# A Helix and a Strand on a Transposase Surface

The target is an IS200/IS605 family transposase from a Pyrinomonadaceae bacterium, and the sequence shown may be only one domain of it. Enzymes of this family help mobile genetic elements move within DNA. The binder is a minibinder of 86 residues.

Target sequence: MPSTHTSLNIHAVFSTKDRRPLIKASIRDDLFGYIGGITKRKGAVPIEIGGIEDHVHILLGVKPTIRLDHILRDIKAGSSGWLKRERQIPFAWQTGYGGFSVSPSRVNGVREYIRNQESHHRRVKFEEEYLSILEAGGVPYDPKYLW

Starting binder sequence: METFEFEFSNIEELKEIAKAVLPKELREILSLNMPFLAEVLEEMKENEEVELVGGDPEDEDGEYTRPGALIRKGDKFILIKRREKQ

## The site

The target offers a mixed surface. Strands contribute Ile10, His11, Val13, His55, His57 and the run from Tyr97 to Ser101. One helix contributes Leu68, Leu72 and Arg73, another Arg106, Val110 and Tyr113. Apolar and aromatic patches therefore lie close to positive charge.

The starting binder meets this surface with its second helix, its second strand and the loop that follows. Its helix places Leu37 and Phe36 against apolar target residues, while binder Glu43 and Glu48 pair with target Arg106. Its strand hydrogen-bonds, backbone to backbone, with target Tyr97, Gly99 and Ser101.

Every structure and outcome here is computed, and no experiment has yet checked any of them. Each mutant is compared with the current lead, which changes only when a swap is carried forward.

## 1. E63W

This swap, in the loop after the binder's second strand, is expected to hurt. Glu63 forms a salt bridge with target Arg67; Trp63 loses it and makes only slight contact with target Asp69. Elsewhere, binder Asn33 loses its hydrogen bond to target His57. The likely reason is charge: tryptophan is bulky but neutral, so it cannot replace the attraction to arginine. The starting design remains the current lead.

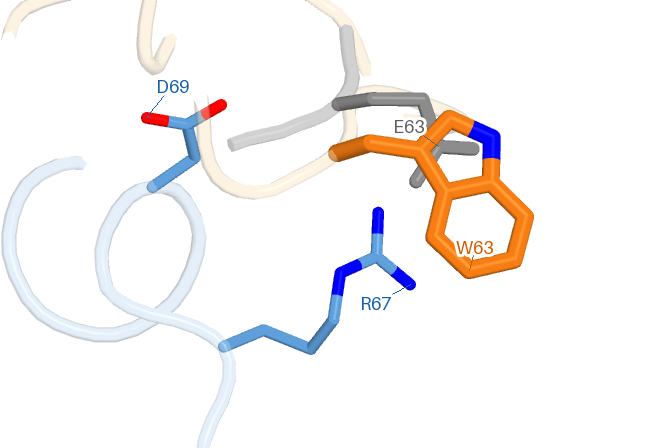
E63W, with the old side chain in gray, the new one in orange, and target Arg67 and Asp69 in blue. Only one of the repeated predictions is pictured each time, with dashes for its possible hydrogen bonds; only those that persist from model to model count as bonds in the text.

## 2. L37N

The swap at position 37, on the binder's second helix, is expected to hurt badly. Leu37 rests against target Phe100, an apolar side chain meeting an aromatic one. With Asn37, the model no longer settles on a reliable placement for the binder, so there are no new contacts to interpret. Asparagine's polarity probably suits this greasy contact poorly. The mutant is set aside.

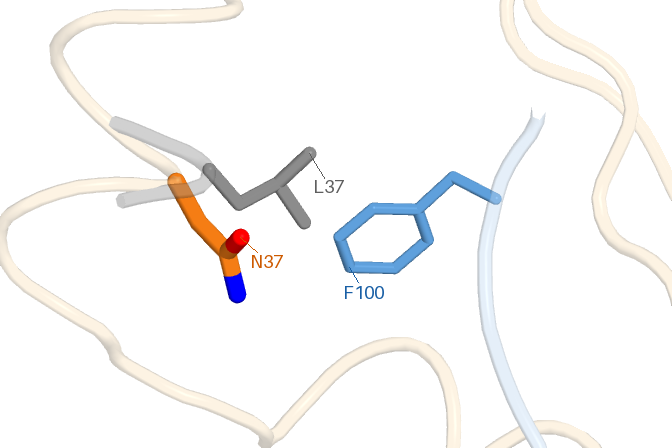
L37N laid onto the earlier design's pose, beside target Phe100.

## 3. P57E

In the loop after the second strand, this swap makes the modelled interaction much weaker. Pro57 touches target Leu72, Arg73, Gly96 and Tyr97, bridging a helix and a strand of the target. The Glu57 mutant has no dependable predicted arrangement. A negative charge near target Arg73 might look attractive, but glutamate lacks proline's rigid, compact shape, which may be what this loop needs. The lead is unchanged.

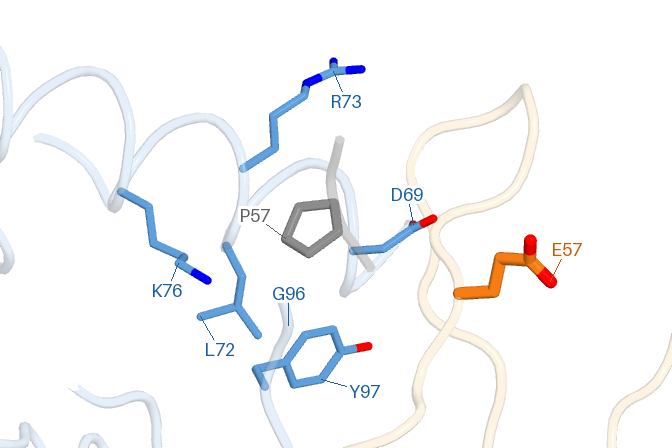
P57E laid onto the earlier design's pose, near target Asp69, Leu72, Arg73, Lys76, Gly96 and Tyr97.

## 4. P57Y

A different side chain at the same loop position is also expected to hurt badly. Tyr57 brings an aromatic ring to the place where Pro57 meets target Leu72, Arg73, Gly96 and Tyr97, yet the model again finds no placement it can trust. Tyrosine, like glutamate, is larger and more flexible than proline, so the loss of proline itself is a plausible common cause. The starting design still leads.

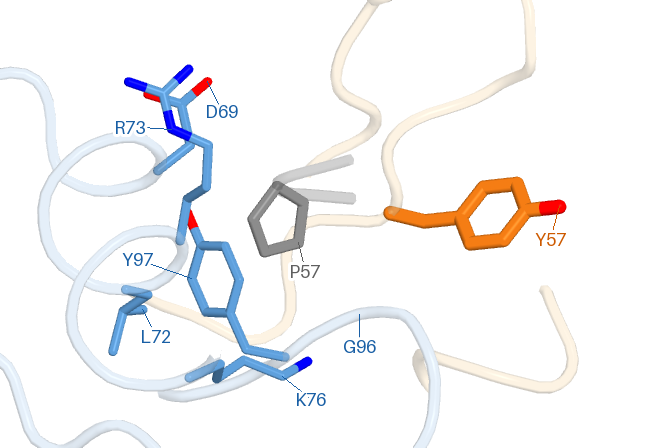
P57Y laid onto the earlier design's pose, near target Asp69, Leu72, Arg73, Lys76, Gly96 and Tyr97.

## 5. V53L

This swap, on the binder's second strand, is expected to hurt badly, although it exchanges one apolar side chain for another. Val53 touches target Ile10, Leu68 and Gly99, and its backbone hydrogen-bonds with that of Gly99. For Leu53 the prediction gives no firm binding arrangement. Leucine is longer than valine, and the space here may be too snug for it. The mutant goes no further.

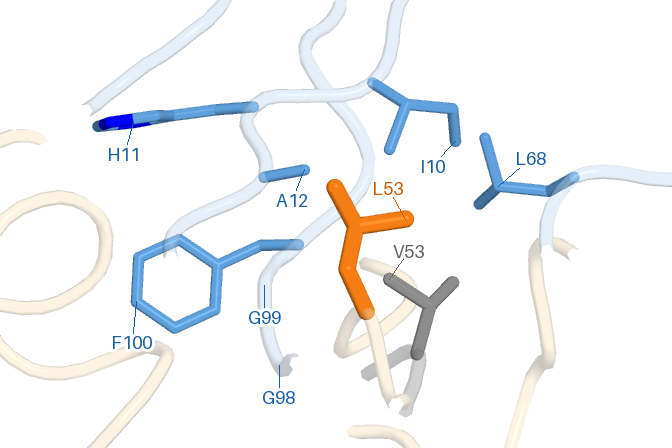
V53L laid onto the earlier design's pose, with target Ile10, His11, Ala12, Leu68, Gly98, Gly99 and Phe100.

## 6. E48S

At position 48, at the start of the second strand's contacts, the swap leaves the modelled interaction much weaker. Glu48 forms a salt bridge with target Arg106. Ser48 is short and neutral, and its mutant yields no interface that can be read with confidence. Loss of the negative charge is the simplest explanation, even though binder Glu43 also pairs with Arg106 in the lead. That lead stays in place.

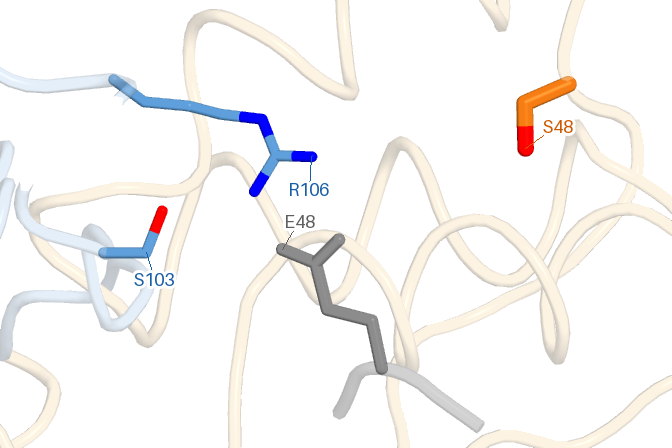
E48S laid onto the earlier design's pose, near target Ser103 and Arg106.

## 7. V40E

This swap on the second helix is expected to hurt badly. Val40 lies against target Arg106, the same residue that binder Glu43 and Glu48 engage through charge. Glu40 would add another negative group nearby, but the predicted complex loses its definition. Charge attraction alone would suggest the opposite result; perhaps the site needs valine's apolar surface more than it needs further charge. The swap is not kept.

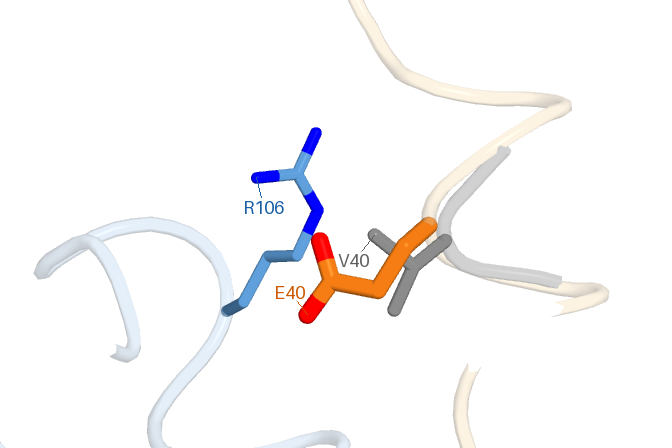
V40E laid onto the earlier design's pose, beside target Arg106.

## 8. E63N

Back in the loop, this swap is expected to hurt badly. Glu63 has its salt bridge with target Arg67, whereas Asn63 is polar but uncharged, and the model cannot place its mutant securely. As with tryptophan at this position, the missing negative charge is a reasonable suspect. It does not explain why asparagine fares worse than tryptophan. The starting design remains the lead.

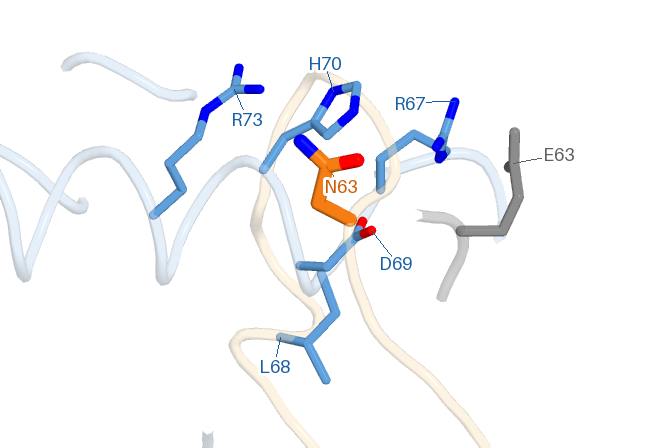
E63N laid onto the earlier design's pose, near target Arg67, Leu68, Asp69, His70 and Arg73.

## 9. G55W

The swap at position 55, near the end of the second strand, makes the modelled interaction weaker. Gly55 bonds through its backbone to the backbone of target Tyr97, and Trp55 keeps that bond. The changes appear next door: binder Asp56 loses target Thr95, and binder Pro57 loses target Leu72 and Arg73, while binder Thr65 gains target Asp69. Tryptophan's bulk probably disturbs the neighbouring loop. The lead holds.

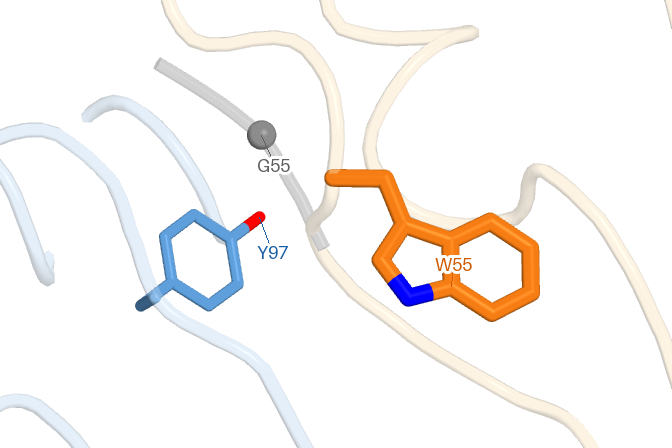
G55W, shown with target Tyr97.

## 10. G55Y

A second aromatic swap at this strand position is likewise expected to hurt. Tyr55 keeps the backbone bond to target Tyr97 and adds side-chain contact with target Gly96 and Tyr97. Even so, binder Val53 loses target Leu68, Asp56 loses Thr95, and Pro57 loses Leu72. The new contacts seem not to repay the old ones, again consistent with too much bulk where glycine has none. The mutant is dropped.

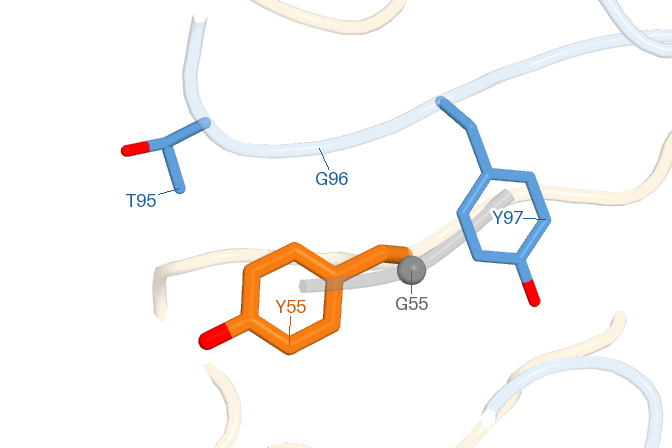
G55Y, shown with target Thr95, Gly96 and Tyr97.

## 11. N33T

This swap on the second helix is expected to help. Asn33 hydrogen-bonds to target His57 and touches target Phe100; Thr33 keeps the Phe100 contact but gives up the hydrogen bond. The contacts alone therefore do not explain the gain. One possible reason is that threonine is less polar than asparagine and so better suited to an aromatic neighbour. N33T is carried forward and becomes part of the current lead.

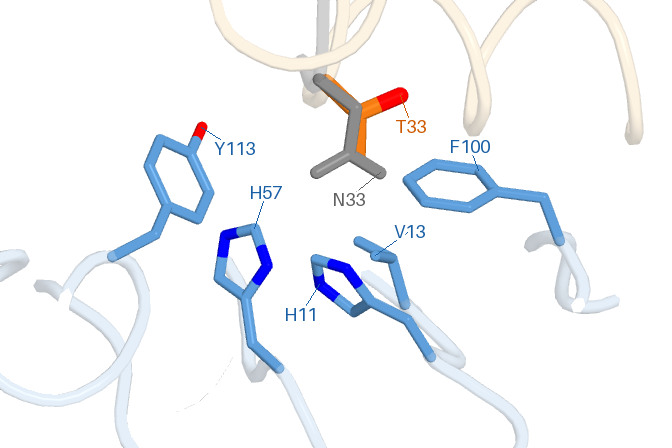
N33T, shown with target His11, Val13, His57, Phe100 and Tyr113.

## 12. V50Y

On the second strand of the new lead, this swap makes the modelled interaction weaker. Val50 touches target Phe100; Tyr50 retains that contact and reaches target Arg106 as well. Meanwhile binder Val40 loses Arg106, the backbone of binder Glu51 loses a hydrogen bond to target Ser101, and binder Val53 exchanges Ile10 for Phe100. The larger ring probably crowds out established neighbours. The lead keeps Val50.

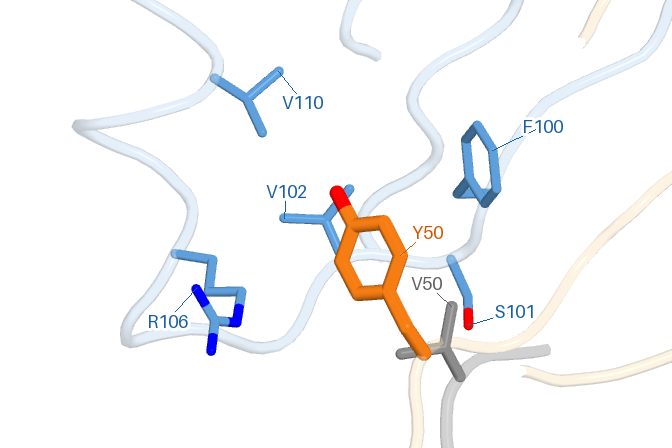
V50Y, shown with target Phe100, Ser101, Val102, Arg106 and Val110.

## 13. V53K

Position 53, on the same strand, now receives a charged side chain, and the swap is expected to hurt. Lys53 retains everything listed for Val53: contact with target Ile10, Leu68 and Gly99, and the backbone bond with Gly99. The contacts thus offer no explanation. Lysine is both longer than valine and charged, a doubtful match for a largely apolar pocket. Val53 stays in the lead.

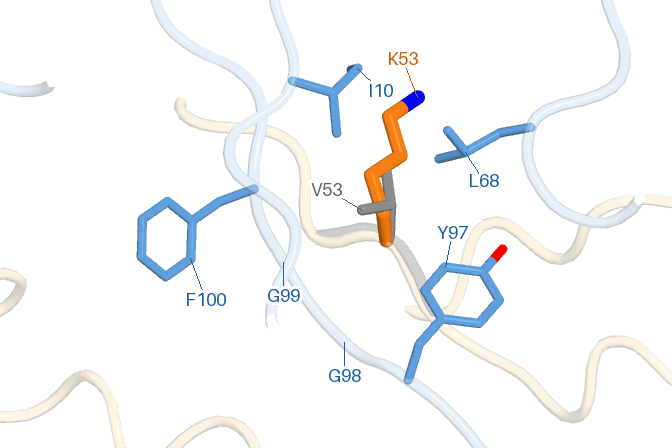
V53K, shown with target Ile10, Leu68, Tyr97, Gly98, Gly99 and Phe100.

## 14. E28Q

This swap, early in the second helix, is expected to hurt. Glu28 only brushes target Gln94, while the side chain of Gln28 hydrogen-bonds to the backbone of target Thr95 and touches target Trp147. The whole binder shifts, however. Binder Lys15 and Lys19 find new partners, but Ile29 loses target Val13, Leu32 loses His55 and Phe36 loses Val110. Those lost apolar contacts may outweigh the local gain. The swap is not adopted.

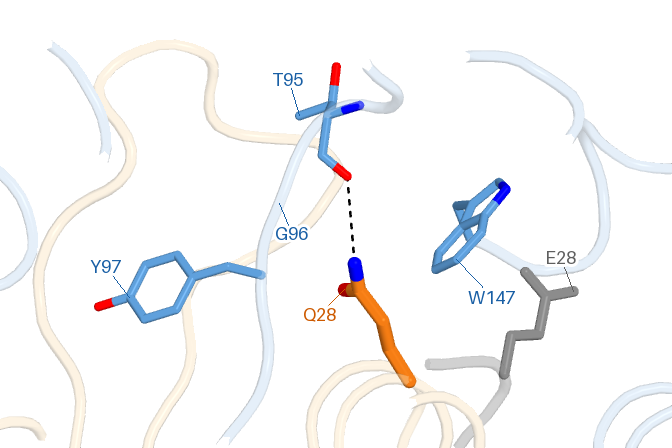
E28Q, with the old binder laid onto the new pose, near target Thr95, Gly96, Tyr97 and Trp147.

## 15. D56E

In the loop just after the second strand, this swap makes the modelled interaction weaker. Asp56 sits against target Thr95; Glu56 manages only faint contact with Thr95 and Gly96. The charge is the same, so the extra length of glutamate is the likelier problem, perhaps fitting less closely beside threonine. The current lead keeps Asp56.

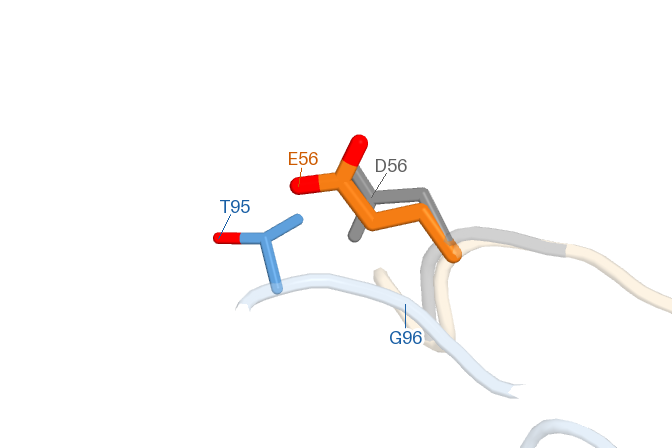
D56E, shown with target Thr95 and Gly96.

## 16. F36L

This swap on the second helix is expected to help. Phe36 touches target Val110 and Tyr113. Leu36 keeps both and adds target His11 and Phe100, while binder Thr33 also gains contact with His11. Leucine is smaller than phenylalanine but still apolar, which may let it fit better among these side chains. F36L is carried forward, joining N33T in the current lead.

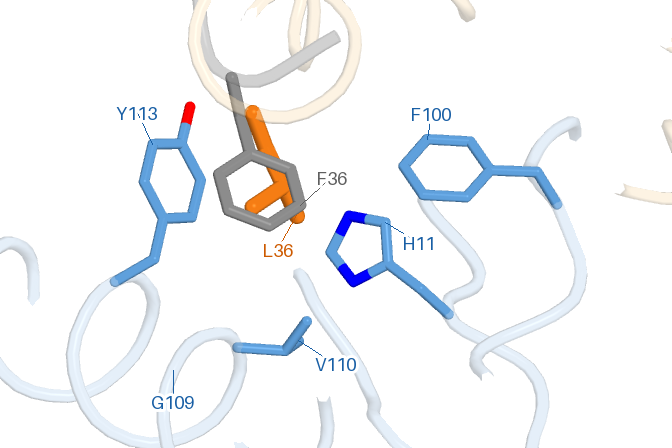
F36L, shown with target His11, Phe100, Gly109, Val110 and Tyr113.

## 17. P35E

Next to the position just changed, this swap is expected to make little difference. Pro35 grazes target Tyr113, whereas Glu35 hydrogen-bonds to target His120. At the same time, binder Asp56 loses its contact with target Thr95. The gain and the loss may roughly cancel, though the contacts cannot settle that. The mutant does not replace the lead.

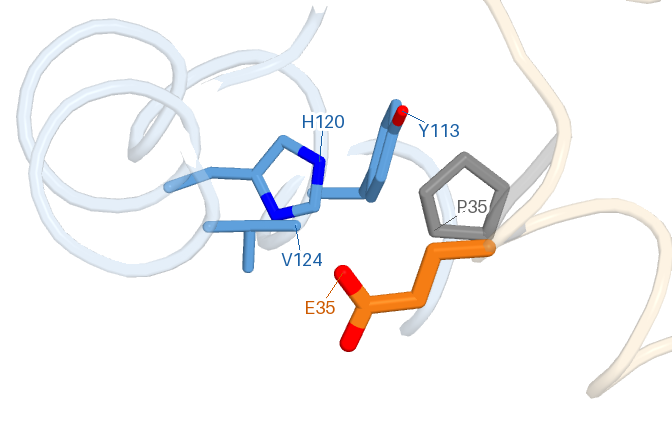
P35E, with the old binder laid onto the new pose, near target Tyr113, His120 and Val124.

## 18. E58N

This swap, in the loop after the second strand, leaves the modelled interaction about as strong as before. Glu58 and Asn58 both have only marginal contact with target Arg73. Removing a negative charge near an arginine could be costly, but here the two residues seem to interact too little for it to matter. The lead stays as it is.

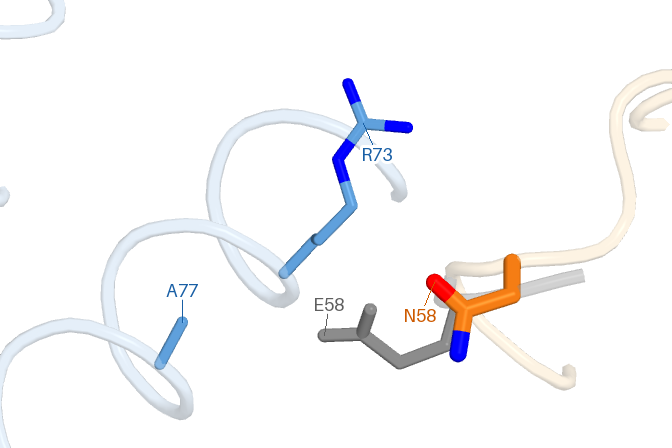
E58N, shown with target Arg73 and Ala77.

## 19. L52Y

On the second strand, this swap is expected to hurt badly. In the lead, Leu52 has only light contact with target Gly99 and Phe100, and the Tyr52 mutant gives no convincing predicted complex. So little contact does not explain so large a loss. Tyrosine is bulkier and more polar than leucine, and may upset packing within the binder itself. The swap is rejected.

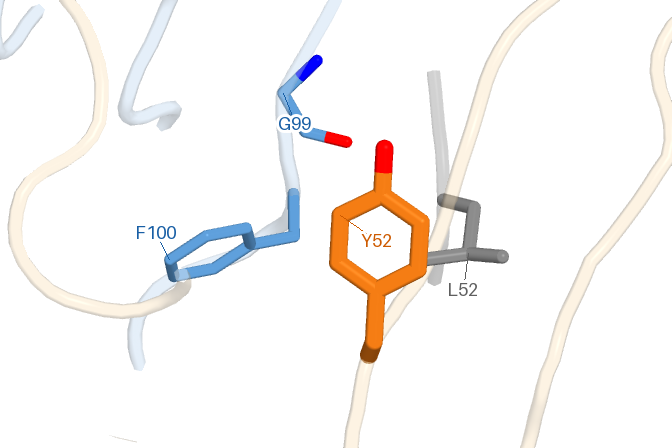
L52Y laid onto the earlier design's pose, near target Gly99 and Phe100.

## The final design

The best design overall carries N33T + F36L, and its modelled interaction is much stronger than that of the starting binder.

Final binder sequence: METFEFEFSNIEELKEIAKAVLPKELREILSLTMPLLAEVLEEMKENEEVELVGGDPEDEDGEYTRPGALIRKGDKFILIKRREKQ

In its confidently predicted interface, binder Thr33 hydrogen-bonds to target His11 and also touches Val13. Binder Leu36 spans target His11, Phe100, Val110 and Tyr113. The backbone bonds from the second strand remain, as do the salt bridges from binder Glu43 and Glu48 to target Arg106.

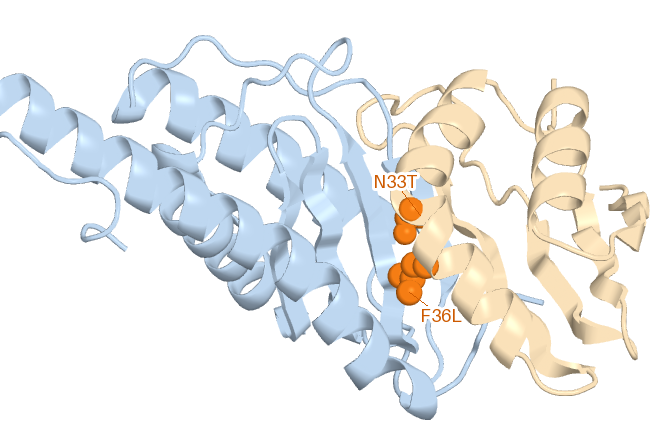
The whole final complex, with the target in pale blue, the binder in pale orange, and the side chains at positions 33 and 36, changed by N33T and F36L, as orange spheres.

## What this target wants from a binder

The predictions favor a helix that presents compact apolar side chains to the target's aromatic and aliphatic patch. Leucine does well at binder positions 36 and 37, and valine at 40. At 33, threonine is preferred to asparagine, even though asparagine offers a hydrogen bond to target His57.

Along the binder's second strand, small residues are favored: valine at 50 and 53, glycine at 55. Larger side chains at these positions are all expected to hurt, even where they keep or add contacts. Leucine at 52 also appears important, for reasons its target contacts do not reveal.

Negative charge helps where it has a clear partner. Glu48 faces target Arg106, and replacing it with serine is predicted to be costly. Yet glutamate at 40, near the same arginine, is also disfavored, so charge is no substitute for apolar contact there. Glu63 is preferred to tryptophan or asparagine in the starting design, but its salt bridge to target Arg67 is absent from the final interface, which leaves its continuing role uncertain.

In the loop, the predictions favor proline at 57 and aspartate at 56. Positions 35 and 58 appear tolerant of the swaps tried. What to avoid, then, is bulk along the strand, polar or charged groups in place of apolar helix contacts, and any new contact that comes at the expense of its neighbours.